# Fitting an antibody to a charged site on a PTS sugar transporter

The site on this PTS sugar transporter from Roseburia posed a mixed chemical problem. Hydrophobic side chains lay among lysines, arginines and glutamates, so an antibody Fv had to cover nonpolar surface while leaving the nearby charges paired or in water. The structures and binding effects described here are plausible, but all were computed rather than measured.

Target sequence: MKQIEVLIDAPEKAKKLCHILSGHKGAFDLAKGRYIVDGKSIIGVCTMDLSNPLTLTIHEEDDTVLEEIREFVVKAR

Starting Fv: VH: QITLKESGPTLVKPTQTLTLTCTVSGFSLKRYAVNWIRQPPGKALEWLGVIHAPGVKYYNAAFMSRLTITKDNSKNQVVLTMNNMDPVDTATYYCAREDLVTTIDGLDYWGQGTLVTVSS VL: DIQMTQSPSSLSASVGDRVTITCKASQDIDDDLAWYQQKPGKAPKLLIYDASNRYTGVPDRFSGSGYGTDFTFTISSLQPEDIATYFCQQDYSNPWTFGQGTKLEIK

Here is the predicted structure of the unmutated complex.
Amino acid sequence: MKQIEVLIDAPEKAKKLCHILSGHKGAFDLAKGRYIVDGKSIIGVCTMDLSNPLTLTIHEEDDTVLEEIREFVVKAR
Amino acid sequence: QITLKESGPTLVKPTQTLTLTCTVSGFSLKRYAVNWIRQPPGKALEWLGVIHAPGVKYYNAAFMSRLTITKDNSKNQVVLTMNNMDPVDTATYYCAREDLVTTIDGLDYWGQGTLVTVSS
Amino acid sequence: DIQMTQSPSSLSASVGDRVTITCKASQDIDDDLAWYQQKPGKAPKLLIYDASNRYTGVPDRFSGSGYGTDFTFTISSLQPEDIATYFCQQDYSNPWTFGQGTKLEIK
Repeated sequence: MKQIEVLIDAPEKAKKLCHILSGHKGAFDLAKGRYIVDGKSIIGVCTMDLSNPLTLTIHEEDDTVLEEIREFVVKAR
Repeated sequence: QITLKESGPTLVKPTQTLTLTCTVSGFSLKRYAVNWIRQPPGKALEWLGVIHAPGVKYYNAAFMSRLTITKDNSKNQVVLTMNNMDPVDTATYYCAREDLVTTIDGLDYWGQGTLVTVSS
Repeated sequence: DIQMTQSPSSLSASVGDRVTITCKASQDIDDDLAWYQQKPGKAPKLLIYDASNRYTGVPDRFSGSGYGTDFTFTISSLQPEDIATYFCQQDYSNPWTFGQGTKLEIK
């Protein structure tokens, strides 16, 4: 299980992230505070505040997905 | 081949605004972060800030009030703007690449640096 | 801010010697420490990341260790091309901070 931060602050970015995650078998959560949605659900994702970074939880580690979503990754450390 | 190169004025007067451009090649600004770092003569390196692939920016709090980092992905350019320059800001300014998704946790490619002198 | 204190500030050694440089963080930074080499008039080069991992293409005579506050950088057998300034950098918290550097010279 791995957590990274992503920014999807435009409708086309949110759609692209959901499309990428939907191509993988594992489970993915997008969260901000206590609000958690399925990362594969565009309807769920669009209920979030997309103007700020979200925490993506990747339940099954897969370096392939990390490369595909690289364009959205931010570092909040 | 991955390269970064800093360009801009080498002499700036106090109170003026510095604008430096980092031109990158061999990687996409849509996929990698770029940091700005400076080194005053004979002193330690100072981290100034970063712009991430999706456009999020983080600044060193000591410079945040006068520092702006922007980029143009299509031109492969990252721009540093620093207002109200002072002689203590005399330094070599570097841009450097950061890879946020691999296990490498460091600044793996650096530009050659450009010396900026701030004096009357 | 997290302060990084290097020792020694300068060092002179012979080819073939074992060289050790230390870096101390003012607070616990886990293993979030990198080591860089900078030759005069050149850009820094990443040597070690996460305290102990060699970056791609870095000779195995360079190594690092440590966790928490105390970190060590070692050159097992000094070569003529290793003349440089070496410095550590933490990326545990903003702002990322650098050590003052250690200037390494050959006798």

Numbering runs sequentially along each chain, and antibody residues are marked VH or VL.

## 1. VH positions 52 and 99

In silico, changing VH H to V at position 52 and D to Q at position 99 lowered affinity relative to the starting design, the first incumbent. VH H52, in CDR-H2, had rested against target V74 and K75 and hydrogen-bonded to the K75 backbone; valine kept only the V74 contact. In CDR-H3, glutamine gave up a salt bridge to target R70. Either loss could have mattered.

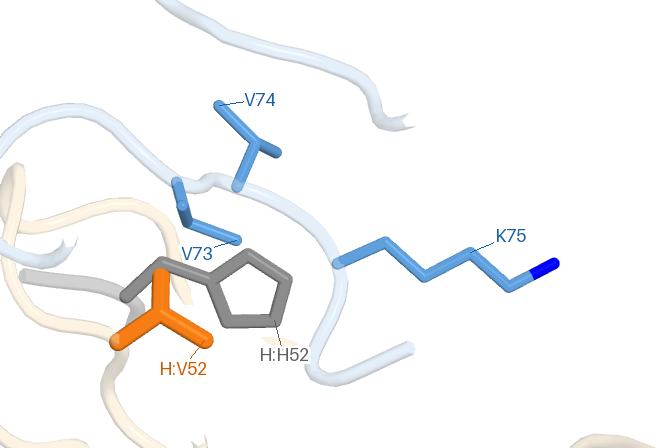
VH H to V at position 52, with the old side chain gray, the new one orange, and target V73, V74 and K75 blue. Only one of the repeated predictions is pictured each time, with dashes for its possible hydrogen bonds; some don't hold up in repeat predictions, and the text doesn't count them.

## 2. VH position 31

With VH R to I at position 31, computed affinity declined relative to the incumbent. This CDR-H1 arginine had held target E67 through both a salt bridge and a backbone hydrogen bond. Isoleucine lay against target R70 and E71 but could make neither bond. Those bonds apparently outweighed arginine's repulsion from target R70.

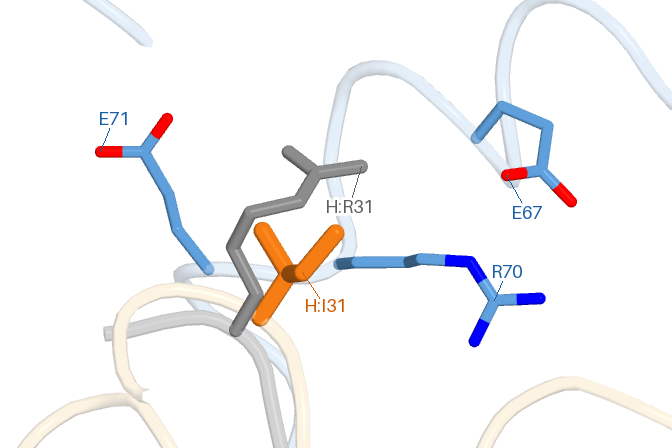
VH R to I at position 31, beside target E67, R70 and E71.

## 3. VL position 32

Given VL D to Q at position 32, the Fv was predicted to bind about as well as before, and the incumbent stayed. The CDR-L1 aspartate had no lasting target contact in this design, and glutamine only grazed target K75, so little was gained or lost.

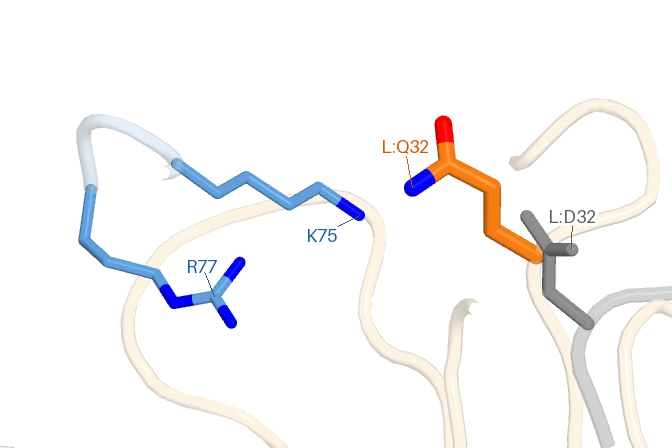
VL D to Q at position 32, near target K75 and R77.

## 4. VH positions 52 and 100

In this Fv, VH H to Y at position 52 with L to I at position 100 reduced predicted binding. Tyrosine reached target R77 with a hydrogen bond but lost the one to the target K75 backbone. Isoleucine, in CDR-H3, touched target V73, V74 and K75 as leucine had. Either new shape may have fitted less well.

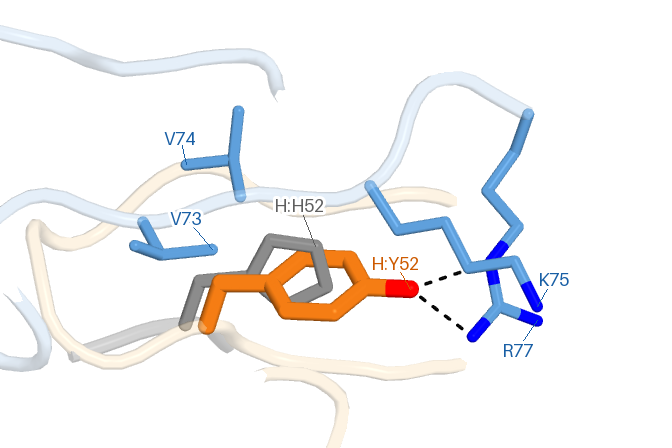
VH H to Y at position 52, with target V73, V74, K75 and R77.

## 5. VH positions 54 and 100

Per the model, VH P to L at position 54 with L to I at position 100 probably impaired recognition severely. VH P54, in CDR-H2, had nestled against target L7, F72, V73 and V74. The variant could not be placed reliably, so its contacts were unknown. Losing the compact, rigid ring was a plausible cause, though the second change could have contributed.

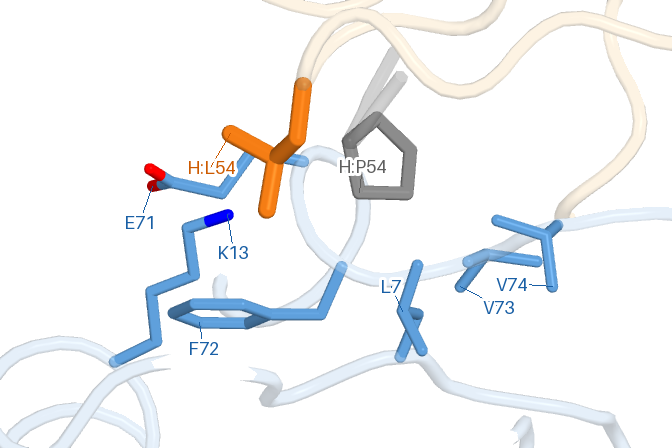
VH P to L at position 54, with target L7, K13 and E71 through V74.

## 6. VH position 103

In silico, VH T to D at position 103 raised affinity, and the variant became the incumbent. Threonine had made no consistent contact from this CDR-H3 position. Aspartate formed a salt bridge with target K2, and the backbone of VH V101 gained a hydrogen bond to the same lysine. The added negative charge probably helped hold that lysine against the loop.

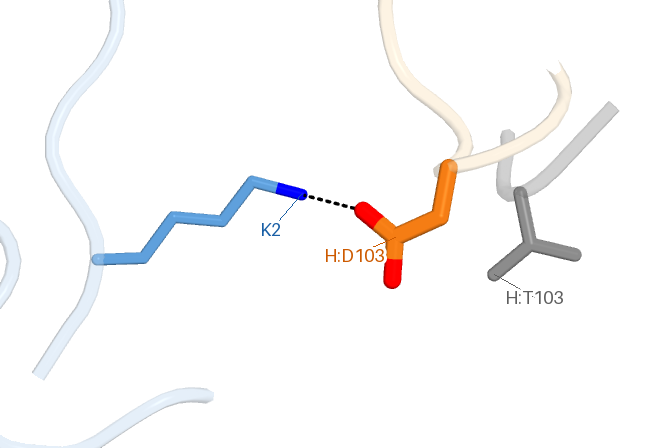
VH T to D at position 103, beside target K2.

## 7. VH position 54

With VH P to K at position 54, computed affinity fell far below the incumbent's. No dependable binding geometry emerged, but this time the proline was replaced alone. A long, charged side chain likely suited the hydrophobic patch around target L7 and F72 poorly, and the loop may also have lost rigidity.

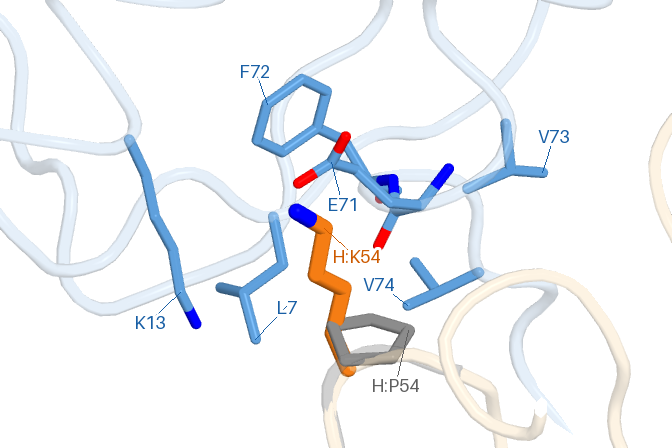
VH P to K at position 54, overlaid on the earlier design's pose, with target L7, K13 and E71 through V74.

## 8. VH position 52

Given VH H to Y at position 52 alone, the Fv was expected to bind less well. Tyrosine kept the hydrogen bond to the target K75 backbone and added one to target R77, while the VH P54 backbone gained one to target K13. However, VH P54 lost touch with target V73, and VH Y58 with target K75. The larger ring may have unsettled its neighbours, although the contacts did not clearly explain the decline.

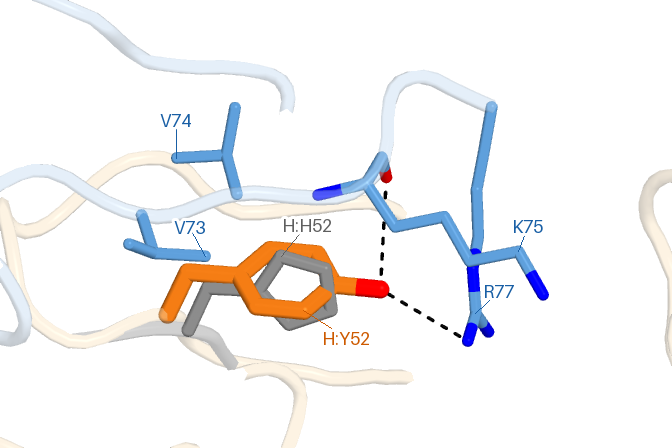
VH H to Y at position 52, near target V73, V74, K75 and R77.

## 9. VH positions 54 and 100

In this Fv, VH P to V at position 54 with L to A at position 100 sharply reduced predicted binding. Valine touched only target L7 and K13, and alanine only target K75, so both let go of target V73 and V74. New contacts with target R77 arose elsewhere, but apparently could not replace that hydrophobic packing.

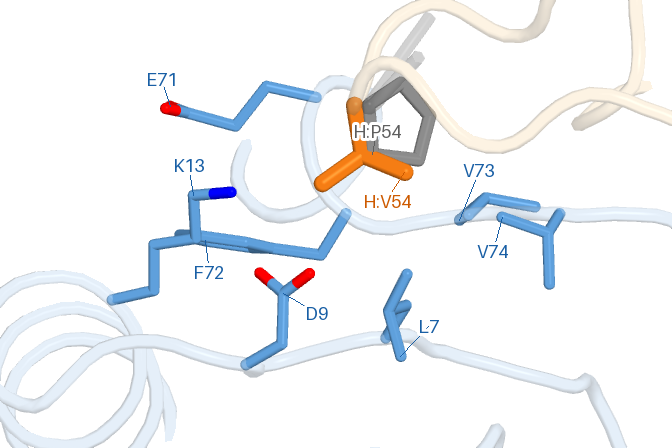
VH P to V at position 54, with target L7, D9, K13 and E71 through V74.

## 10. VH positions 56 and 99

Per the model, VH V to L at position 56 with D to F at position 99 probably weakened recognition greatly. Leucine, in CDR-H2, preserved valine's contact with target V74. Phenylalanine lost the salt bridge to target R70 and found no new partner, while VH P54 and L100 both shed contacts. This cast suspicion on the phenylalanine without isolating it.

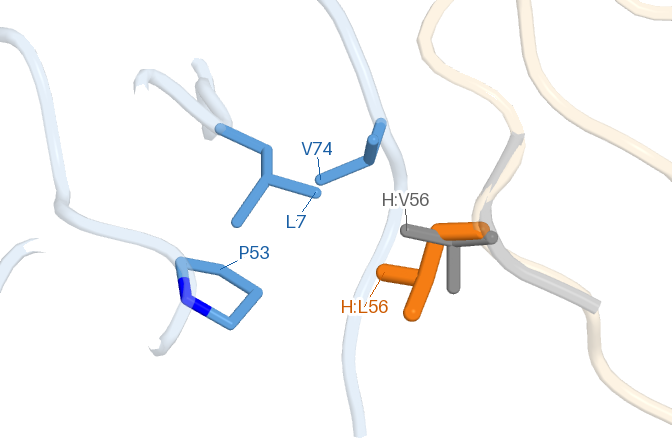
VH V to L at position 56, beside target L7, P53 and V74.

## 11. VH positions 28 and 98

In silico, VH S to K at position 28 with E to Q at position 98 raised affinity, and both were carried forward. Neither residue at position 28, in CDR-H1, engaged the target steadily. In CDR-H3, glutamine surrendered a salt bridge to target R77 and merely brushed target K75, yet VL D91 gained a salt bridge and a backbone hydrogen bond to that lysine. Removing one acid may have let another pair more favourably, though neither change was tested alone.

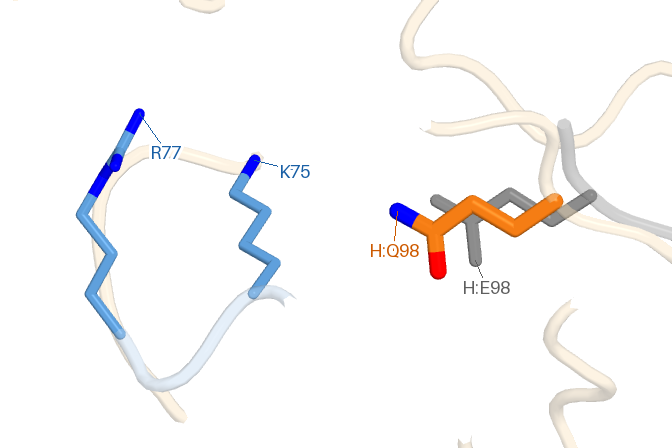
VH E to Q at position 98, near target K75 and R77.

## 12. VH position 54

With VH P to E at position 54, modelled affinity dropped steeply relative to the incumbent. Glutamate formed a salt bridge with target K13, but sat near the like charge of target D9 and lost contact with target F72 and V74. Both charges had now fared badly here, suggesting that proline's shape mattered more than an available ion pair.

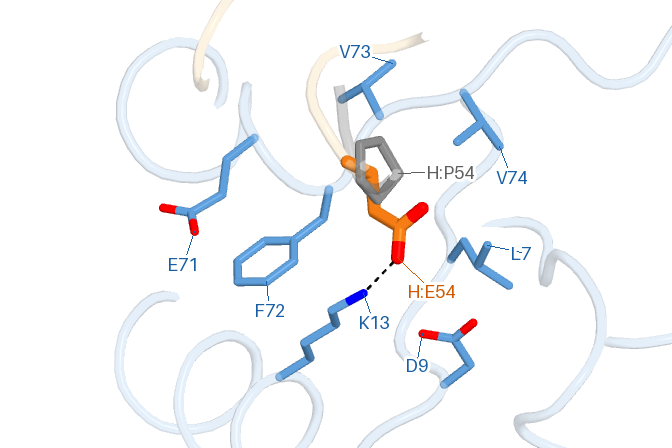
VH P to E at position 54, with target L7, D9, K13 and E71 through V74.

## 13. VH position 31

Given VH R to Y at position 31, the Fv was predicted to bind more weakly. Like isoleucine, tyrosine leaned on target R70 and E71 and forfeited both bonds to target E67. VH K30 gained a salt bridge to target E71, while VL D91 lost its hold on target K75. The loss shared by both replacements pointed to target E67 as an important partner.

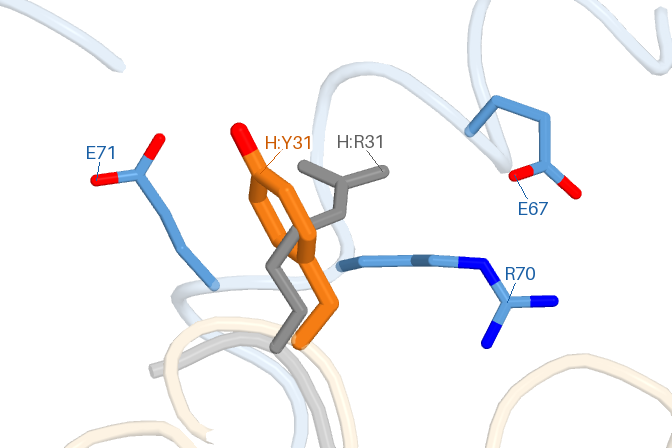
VH R to Y at position 31, beside target E67, R70 and E71.

## 14. VH positions 100 and 102

In this Fv, VH L to V at position 100 with T to S at position 102 reduced predicted binding. The shorter valine no longer reached target V74, and serine lost threonine's faint contacts with target K2 and R70. VL D91 also released target K75. Trimming these CDR-H3 side chains probably loosened the fit.

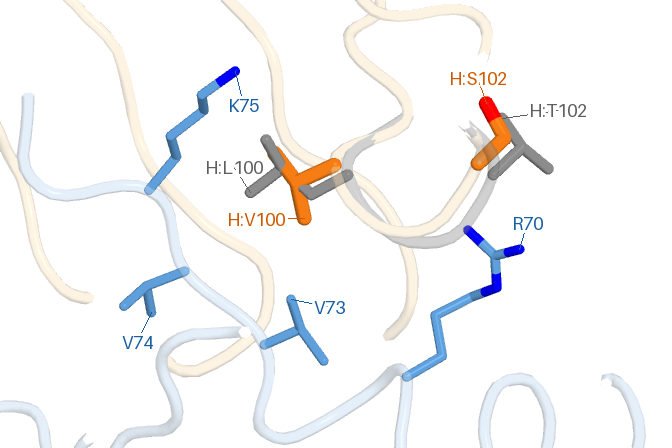
VH L to V at position 100 and T to S at position 102, with target R70, V73, V74 and K75.

## 15. VH position 56 and VL position 96

Per the model, VH V to L at position 56 with VL W to Y at position 96 probably enhanced recognition, and both entered the incumbent. Leucine touched target L7 and V74 as valine had. Tyrosine, in CDR-L3, stayed against target K75 and added a hydrogen bond to the target R77 backbone, although VL D91 lost its salt bridge. The new bond, fuller packing by leucine, or both could have been responsible.

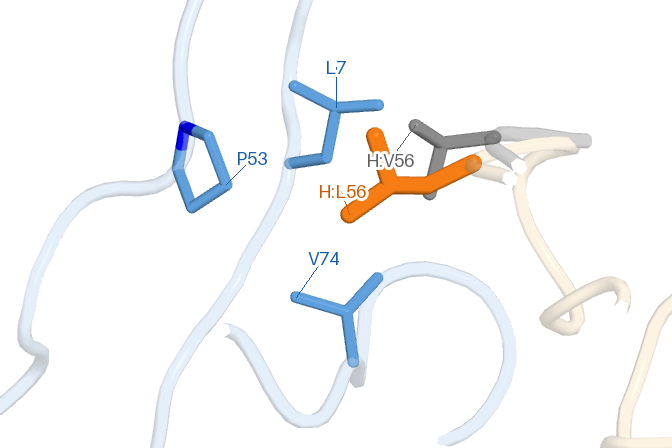
VH V to L at position 56, near target L7, P53 and V74.

## 16. VH positions 56 and 105

In silico, VH L to M at position 56 with D to W at position 105 lowered affinity drastically. Leucine had covered target L7 and V74, and the CDR-H3 aspartate had paired with target K75. The variant's placement was too uncertain to interpret. Swapping a charge partner for a bulky ring seemed the likelier cause, but methionine could not be excluded.

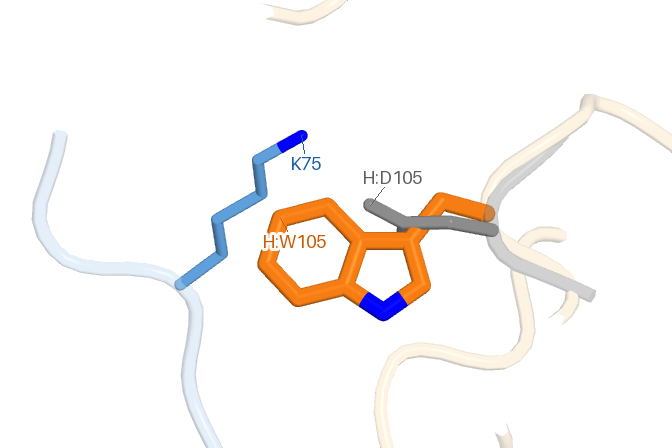
VH D to W at position 105, overlaid on the earlier design's pose, beside target K75.

## The resulting design

The variant from step 15 was the best overall, with predicted binding far better than at the start. In VH it carried S to K at position 28, V to L at position 56, E to Q at position 98 and T to D at position 103; in VL, W to Y at position 96.

Final Fv: VH: QITLKESGPTLVKPTQTLTLTCTVSGFKLKRYAVNWIRQPPGKALEWLGVIHAPGLKYYNAAFMSRLTITKDNSKNQVVLTMNNMDPVDTATYYCARQDLVTDIDGLDYWGQGTLVTVSS VL: DIQMTQSPSSLSASVGDRVTITCKASQDIDDDLAWYQQKPGKAPKLLIYDASNRYTGVPDRFSGSGYGTDFTFTISSLQPEDIATYFCQQDYSNPYTFGQGTKLEIK

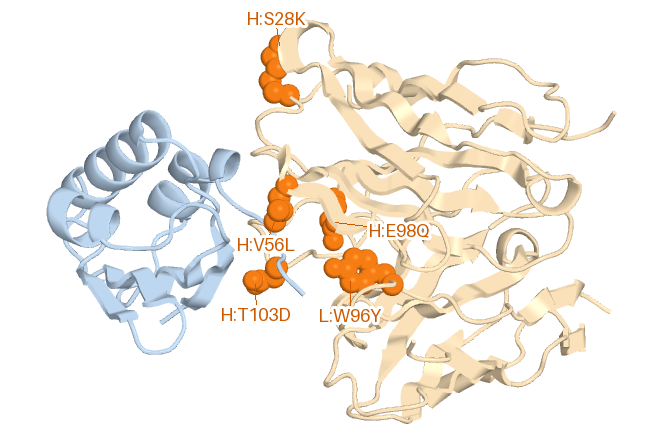
The whole final complex, with the target pale blue, the Fv pale orange and side chains that differ from the start as orange spheres.

## What this target wanted

The predictions favoured a closely fitted hydrophobic centre over target L7 and F72 through V74: proline at VH 54, supported by leucines at VH 56 and 100. The evidence was firmest for proline, since the other two positions changed only in pairs.

Around that centre, they favoured matched charges: VH R31 for target E67, and aspartates at VH 99, 103 and 105 for target R70, K2 and K75, respectively. Histidine at VH 52 and tyrosine at VL 96 supplied hydrogen bonds to the target backbone.

They argued against replacing the proline, enlarging the histidine, shortening VH L100, or trading those charged residues for uncharged ones. Not every salt bridge was needed, as glutamine at VH 98 suggested. The clearest predicted gain from a single change came from giving an unengaged position a charge that complemented a nearby target lysine.